# A nanobody against an enterobacterial DUF1493 protein

The surface this nanobody covers is a patchwork of helices and loops, with acidic side chains scattered among exposed leucines and phenylalanines. It belongs to the target, a DUF1493 family protein from Enterobacteriaceae.

Target sequence: MNPHSRQLGPIIIYFLKTARFSEKEIALLTYDTRLFHDLDLFGDTAENILEILQREFNVDMSSFKFDKYFPTEYSQDVKHIDKLNTLLFFKFNAIARKHFLNIKEKVDGIYANYRPITLHMIEMSIREKKWADSIE

Starting nanobody: QVQLVESGGGLVQAGGSLRLSCAASGSTFGINPMGWYRQAPGKQREVVATSTRSGITAYADSVKGRFTISRDNDKNTVDLQMNNLKPEDTADYYCRALVKIIPGLYDVYWGQGTQVTVSS

Backbone model:
């Protein structure tokens, strides 16, 4: 089996269960899954999930800088993203589709300003007992 | 799987108030936004109010100034305070939540609904 395959190992599965992901959600994830960019985790929720590394796995998080990877809960970046989320909540009509796509393009640009955290990085940080700041 | 449970519906006289609550249970990370739809007899289901995790709210024009949505991110609950109720607000009220699974893919969850009846 390719070590970069979609099948998650027991260390990362335990982390995800500790973070209260369901079995159904875990089945959809891969090592390439990104916490902010793919799962829309940010703000206090992301802080709480990453604290699991220090609290439950004794990972040295001294080099971790939150705003490199995530917007804060009430930042302007989150507010722009949430405008898109509000449009998705309201049933979307064809007239708004071009406007929706323009907003999505701007939101995609916001995501590009943040460094991704993958599940691979999480597992490597647990194995190394130190926050992994490199992306493979 | 997310489950949404509504409460707080009932019978109230015009001019009165009700507070609806919706709690999400099960796997709740990634829920954004949460809010309320309603459906009156013989009408299509319509949006009432929504709240995002960052606190962005939106309301249907028909309820602005009378209804207030609030969200507790820690409990994954959303409440709808309905004041100055009118008979036209009579409907089944449904909690709705979106959960982003991967980019471009959302699951949509609905509650079973709670009935609000406003008598004249």
């Amino acid at each position: 089996m390719n070590p970069h395959s979609r099948q998650l190992g027991p260390i990362i599965i335990y982390f995800l269960k500790t973070a209260r992901f369901s079995e159904k959600e875990i089945a959809l994830l891969t090592y390439d899954t990104r916490l902010f960019h793919d799962l829309d985790l940010f703000g206090d929720t992301a802080e709480n999930i990453l604290e699991i590394l220090q609290r439950e796995f004794n990972v040295d998080m001294s080099s971790f800088k939150f705003d490199k990877y995530f917007p804060t809960e009430y930042s302007q970046d989150v507010k722009h993203i949430d405008k898109l989320n509000t449009l998705l909540f309201f049933k979307f009509n064809a007239i708004a589709r071009k406007h929706f796509l323009n907003i999505k393009e701007k939101v995609d640009g916001i995501y590009a300003n943040y460094r991704p955290i993958t599940l691979h990085m999480i597992e490597m940080s647990i194995r190394e007992k130190k926050w992994a700041d490199s992306i493979e | 799987q997310v489950q949404l449970v509504e409460s707080g519906g009932g019978l109230v006289q015009a001019g009165g108030s009700l507070r609806l609550s919706c709690a999400a249970s099960g796997s709740t990370f990634g829920i954004n936004p949460m809010g309320w739809y309603r459906q009156a007899p013989g009408k299509q289901r319509e949006v009432v109010a929504t709240s995002t995790r960052s606190g962005i709210t939106a309301y249907a024009d028909s309820v602005k100034g009378r209804f207030t949505i609030s969200r507790d991110n820690d409990k994954n609950t959303v409440d709808l305070q309905m004041n100055n109720l009118k008979p036209e607000d009579t409907a089944d009220y449904y909690c709705r939540a979106l959960v982003k699974i991967i980019p471009g893919l959302y699951d949509v969850y609905w509650g079973q609904g709670t009935q609000v009846t406003v008598s004249s």

Residues are numbered sequentially along each chain, not by an antibody scheme. Every structure and binding outcome here is computed, and none has been measured. Each variant is built on, and compared with, the best design so far, the incumbent.

## 1. G30S/P103E

With G30S/P103E, predicted affinity is higher. In CDR1, Gly30 only grazes target Leu41, whereas serine rests against target Asp40 and hydrogen-bonds to its backbone. In CDR3, Pro103 lies against target Asp38, while glutamate just brushes that residue and Arg34. Binder Thr28 and Phe29 also gain packing, on target Arg20 and Leu39 respectively. The pair becomes the incumbent, though this variant cannot divide the credit.

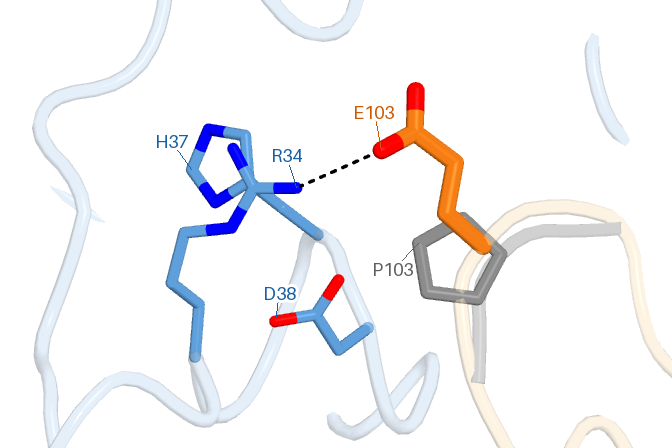
P103E beside target Arg34, His37 and Asp38, with the old side chain gray, the new one orange and target residues blue. Here and below, any dashes link polar atoms that lie close in one sampled model; the text goes by what most predictions agree on, which may be fewer bonds.

## 2. T50K/S54D

T50K/S54D ranks far lower, and no reliable binding pose emerges. In the incumbent's CDR2, Thr50 sits on target Phe89 and Phe90, and Ser54 hydrogen-bonds to target Asp82. Lysine would bring a charge to an aromatic patch, and aspartate would face another carboxylate. Either could be responsible.

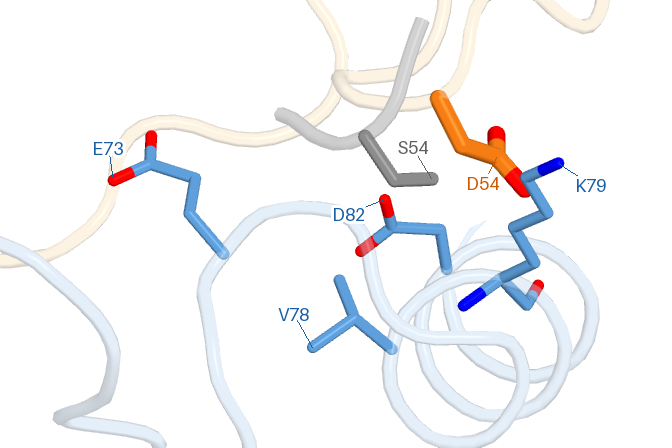
S54D with target Glu73, Val78, Lys79 and Asp82.

## 3. R96Y

R96Y is expected to hurt badly, leaving the complex without a trustworthy model. Arg96 in CDR3 lies against target Phe89 and hydrogen-bonds to its backbone. A rigid tyrosine ring probably cannot match the reach and geometry that let arginine do both.

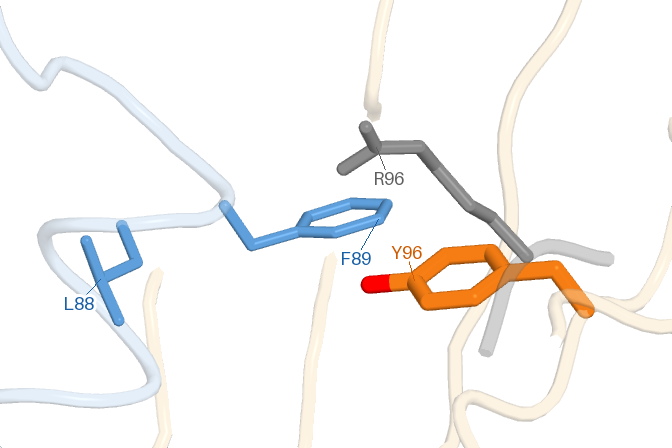
R96Y near target Leu88 and Phe89.

## 4. I102A

I102A is predicted to boost binding greatly. Ile102 in CDR3 hardly meets target Asp38, but alanine forms a main-chain to main-chain hydrogen bond with it. Shedding a branched side chain seems to let the loop settle closer. CDR1 adjusts too: Thr28 gives up its packing on target Arg20, while Phe29 gains packing on target Leu28 and a backbone hydrogen bond to Glu25. This variant is the new incumbent.

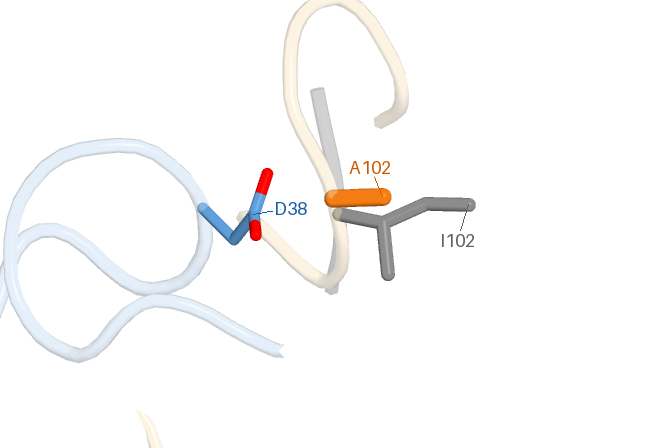
I102A next to target Asp38.

## 5. R96W/K100Y

Predicted affinity is much lower for R96W/K100Y, which cannot be placed on the target with confidence. Besides replacing Arg96 at target Phe89, it removes CDR3's Lys100, which in the incumbent forms a salt bridge with target Asp40, lies along Asp38, and hydrogen-bonds to Tyr111 and the His37 backbone. Both positions trade a flexible cation for a neutral ring, so the blame cannot be assigned.

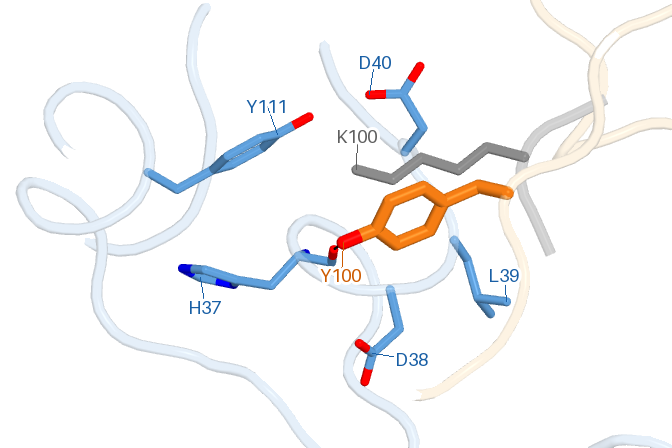
K100Y with target His37, Asp38, Leu39, Asp40 and Tyr111.

## 6. T28Y/M34V

T28Y/M34V ranks much lower. In CDR1, Thr28 touches target Phe21 and hydrogen-bonds to Glu25 and the Arg20 backbone. Tyrosine spreads across target Ala19, Arg20, Phe21, Thr45 and Ile49 and bonds to Arg20, but loses the link to Glu25. Binder residue 34 only skims target Phe89 as either methionine or valine. The lost bond may matter, or valine may disturb the loop's internal support; broader contact evidently does not compensate.

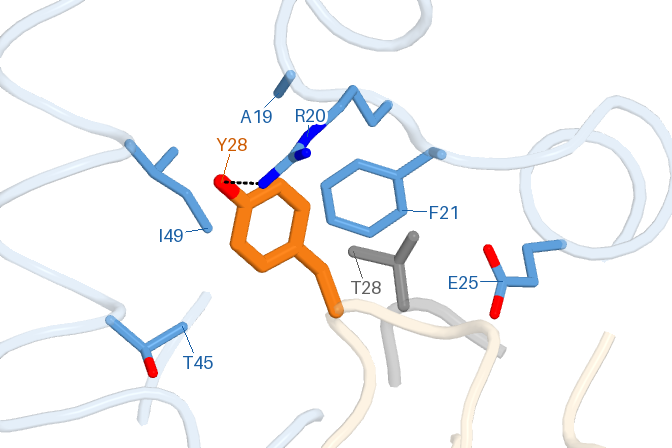
T28Y among target Ala19, Arg20, Phe21, Glu25, Thr45 and Ile49.

## 7. E103P

Restoring proline with E103P is expected to hurt. By now binder Glu103 makes a salt bridge with target Arg34 and a backbone hydrogen bond to Asp38. Proline, lacking both charge and an amide hydrogen, simply leans on Asp38, and binder Leu98 loses contact with target Leu88. The glutamate's bonds appear to outweigh its closeness to the like-charged Asp38, and it stays.

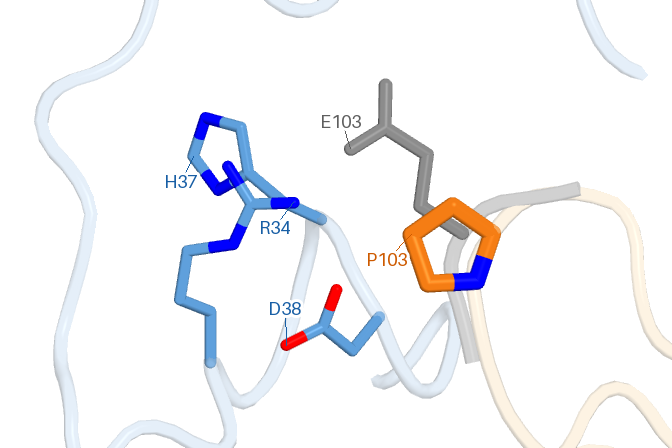
E103P beside target Arg34, His37 and Asp38.

## 8. F29V/L98Y

F29V/L98Y is predicted to diminish binding sharply. Phe29 in CDR1 nestles among target Phe21, Glu25, Leu28, Leu29 and Leu39. The smaller valine lies instead against Arg20, Phe21 and Leu41, and neighbouring binder Thr28 loses its hydrogen bonds, although Ser27 picks up target Ser22. In CDR3, Leu98 spans target Leu88 and Phe89, while tyrosine keeps only Phe89. Both changes give up hydrophobic packing, and either may be costly.

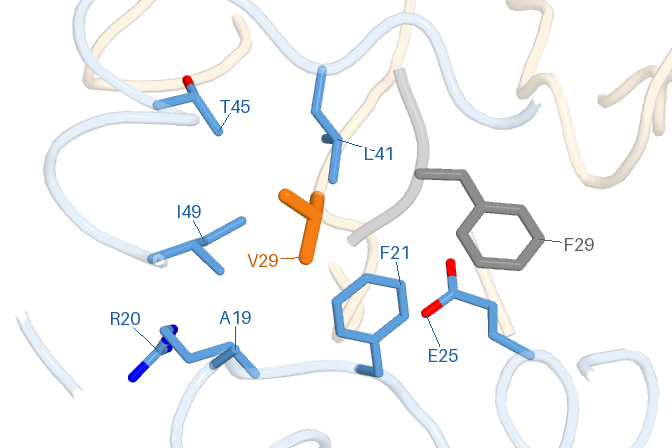
F29V with target Ala19, Arg20, Phe21, Glu25, Leu41, Thr45 and Ile49.

## 9. P33Q/I56D

P33Q/I56D ranks far below the incumbent and yields no dependable pose. Pro33 in CDR1 fits against target Asn85 and Phe89, and Ile56 in CDR2 covers target Lys79 and Asp82. Glutamine could loosen a compact fit, while aspartate risks repulsion from Asp82 despite the nearby lysine.

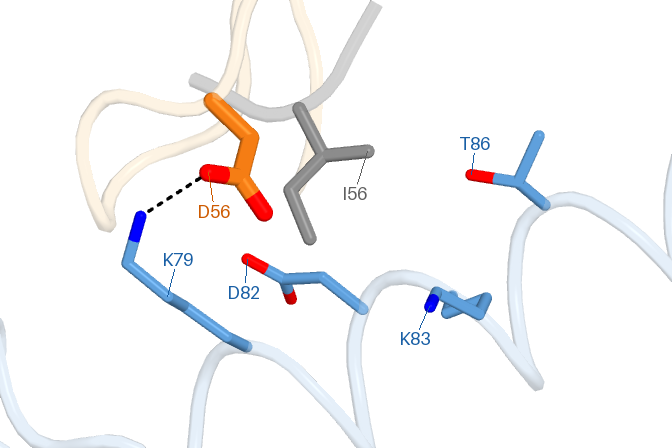
I56D near target Lys79, Asp82, Lys83 and Thr86.

## 10. T52Y/Y106F

For T52Y/Y106F, predicted affinity is far lower. Thr52 in CDR2 hydrogen-bonds to target Asp82; tyrosine still touches it but bonds to Thr86 instead. In CDR3, Tyr106 rests on target Leu88, and phenylalanine adds Asn85 and Phe89. Meanwhile binder Pro33 loses target Asn85, Thr50 loses Phe90, and Arg96 loses its bond to the Phe89 backbone. One or both new rings may be nudging the nanobody off its seat.

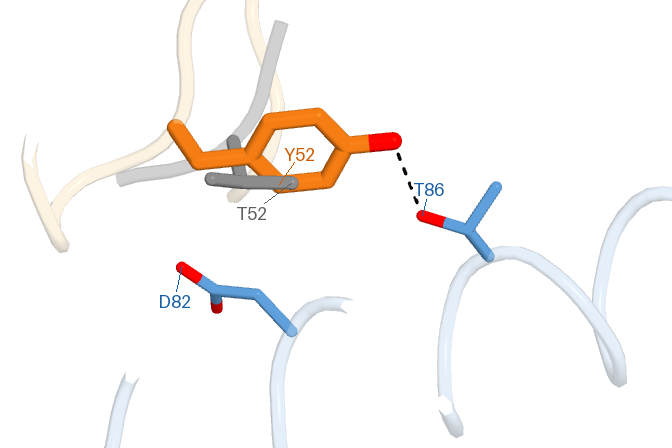
T52Y with target Asp82 and Thr86.

## 11. K100L

K100L is expected to hurt considerably. Leucine still touches target Asp40 but makes neither the salt bridge nor the hydrogen bonds to His37 and Tyr111. The effect reaches CDR1, where Thr28 and Phe29 lose their backbone bonds to target Glu25, and Phe29 slips off target Leu28. The lysine's charged tip looks like an anchor.

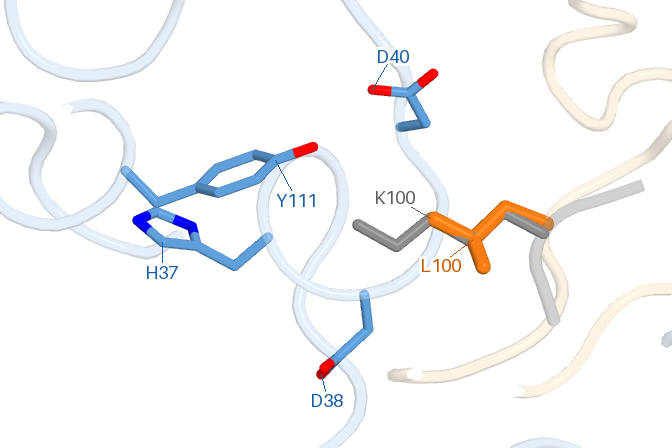
K100L with target His37, Asp38, Asp40 and Tyr111.

## 12. S27F

S27F leaves predicted affinity about the same. Ser27 in CDR1 hydrogen-bonds to target Glu25, which phenylalanine merely grazes. That bond seems dispensable, perhaps because the neighbouring backbone also holds Glu25. The incumbent keeps its serine.

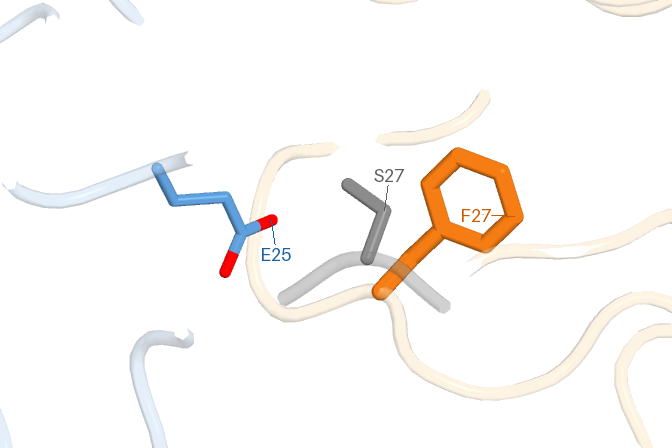
S27F beside target Glu25.

## 13. K100W

K100W ranks far lower. Tryptophan reaches target Asp40 and Leu88 but reproduces none of lysine's polar bonds, and the CDR1 backbone again lets go of target Glu25. A larger surface appears to be a poor substitute for charge here.

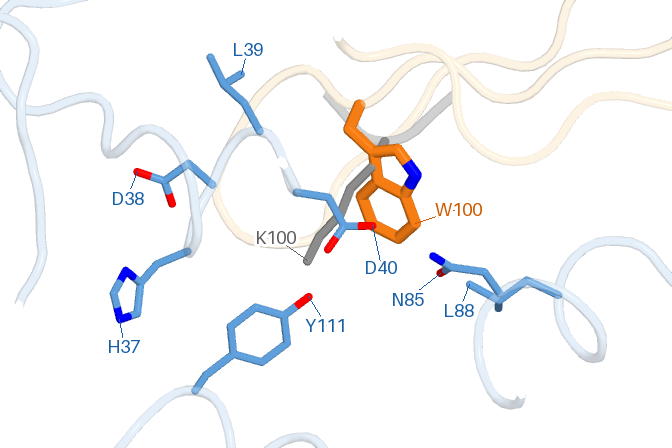
K100W among target His37, Asp38, Leu39, Asp40, Asn85, Leu88 and Tyr111.

## 14. K100M

K100M is predicted to diminish binding greatly. Methionine, close to lysine in shape, lies along target Asp38, Leu39 and Asp40, and binder Gln1 and Arg96 even gain packing on target Lys24 and Lys91 respectively. Yet the salt bridge and hydrogen bonds are gone. Taken with leucine and tryptophan, this points to the ammonium group as what the site needs.

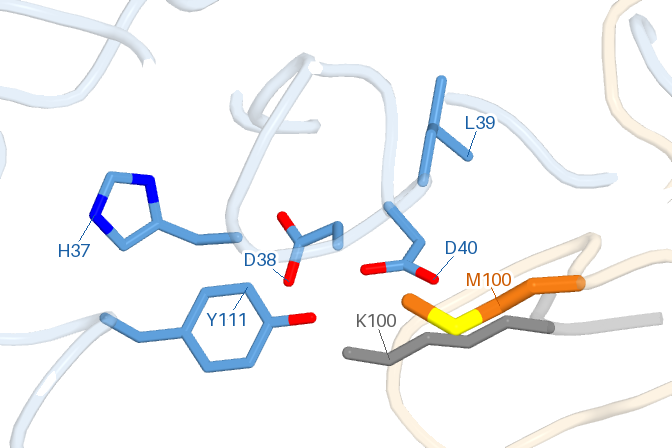
K100M with target His37, Asp38, Leu39, Asp40 and Tyr111.

## 15. S30P/Y106R

S30P/Y106R is expected to help. Binder residue 30 moves from target Asp40 to Leu41, a natural partner for a proline ring that may also stiffen CDR1. In CDR3, Arg106 keeps tyrosine's packing on target Leu88 and adds a hydrogen bond to Asn85. Binder Thr28 regains packing on target Arg20. Both changes are kept, with their separate contributions unknown.

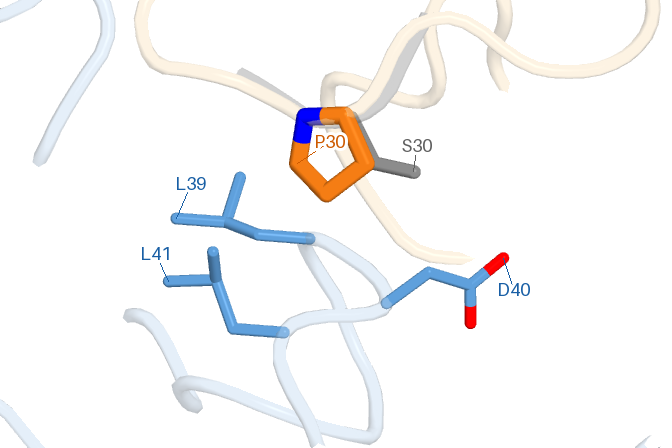
S30P near target Leu39, Asp40 and Leu41.

## What the target wants

That last variant is the best of the run. It differs from the start by G30P/I102A/P103E/Y106R, ranks far higher, and has a confidently modelled interface.

Final nanobody: QVQLVESGGGLVQAGGSLRLSCAASGSTFPINPMGWYRQAPGKQREVVATSTRSGITAYADSVKGRFTISRDNDKNTVDLQMNNLKPEDTADYYCRALVKIAEGLRDVYWGQGTQVTVSS

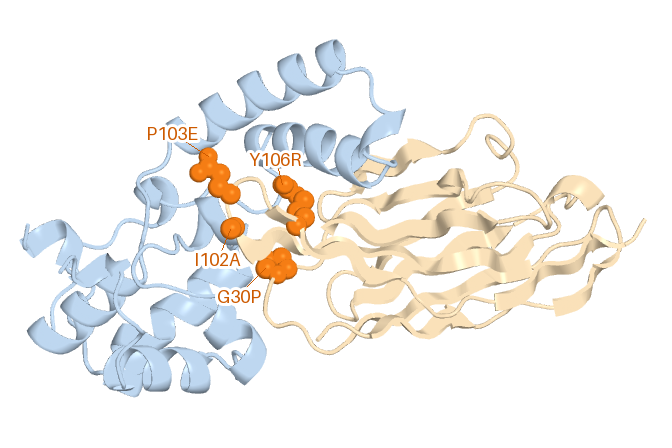
The final complex, target pale blue and binder pale orange, with side chains that differ from the start as orange spheres.

The predictions are clearest in CDR3. They favor Lys100 facing target Asp40, a small residue at 102 that lets the backbone meet target Asp38, Glu103 paired with target Arg34, and Arg96 against target Phe89.

Around target Leu88, Phe89 and Phe90, the best model uses close packing from binder Pro33, Thr50 and Leu98 and framework Tyr37 and Val47. Target Asp82 takes hydrogen bonds from binder Asn32, Thr52 and Ser54. In CDR1, Phe29 fills a hydrophobic patch beside a compact Thr28, Pro30 is favored together with CDR3's Arg106, and position 27 tolerates a large ring. Most of these preferences rest on paired changes or contacts alone, so they are less certain.

The predictions argue against hydrophobic replacements for binder Lys100, aromatics at 96 and, more tentatively, acids near target Asp82 or bulky rings at binder 28 and 52. Extra contact is not favored when it costs well-placed polar bonds.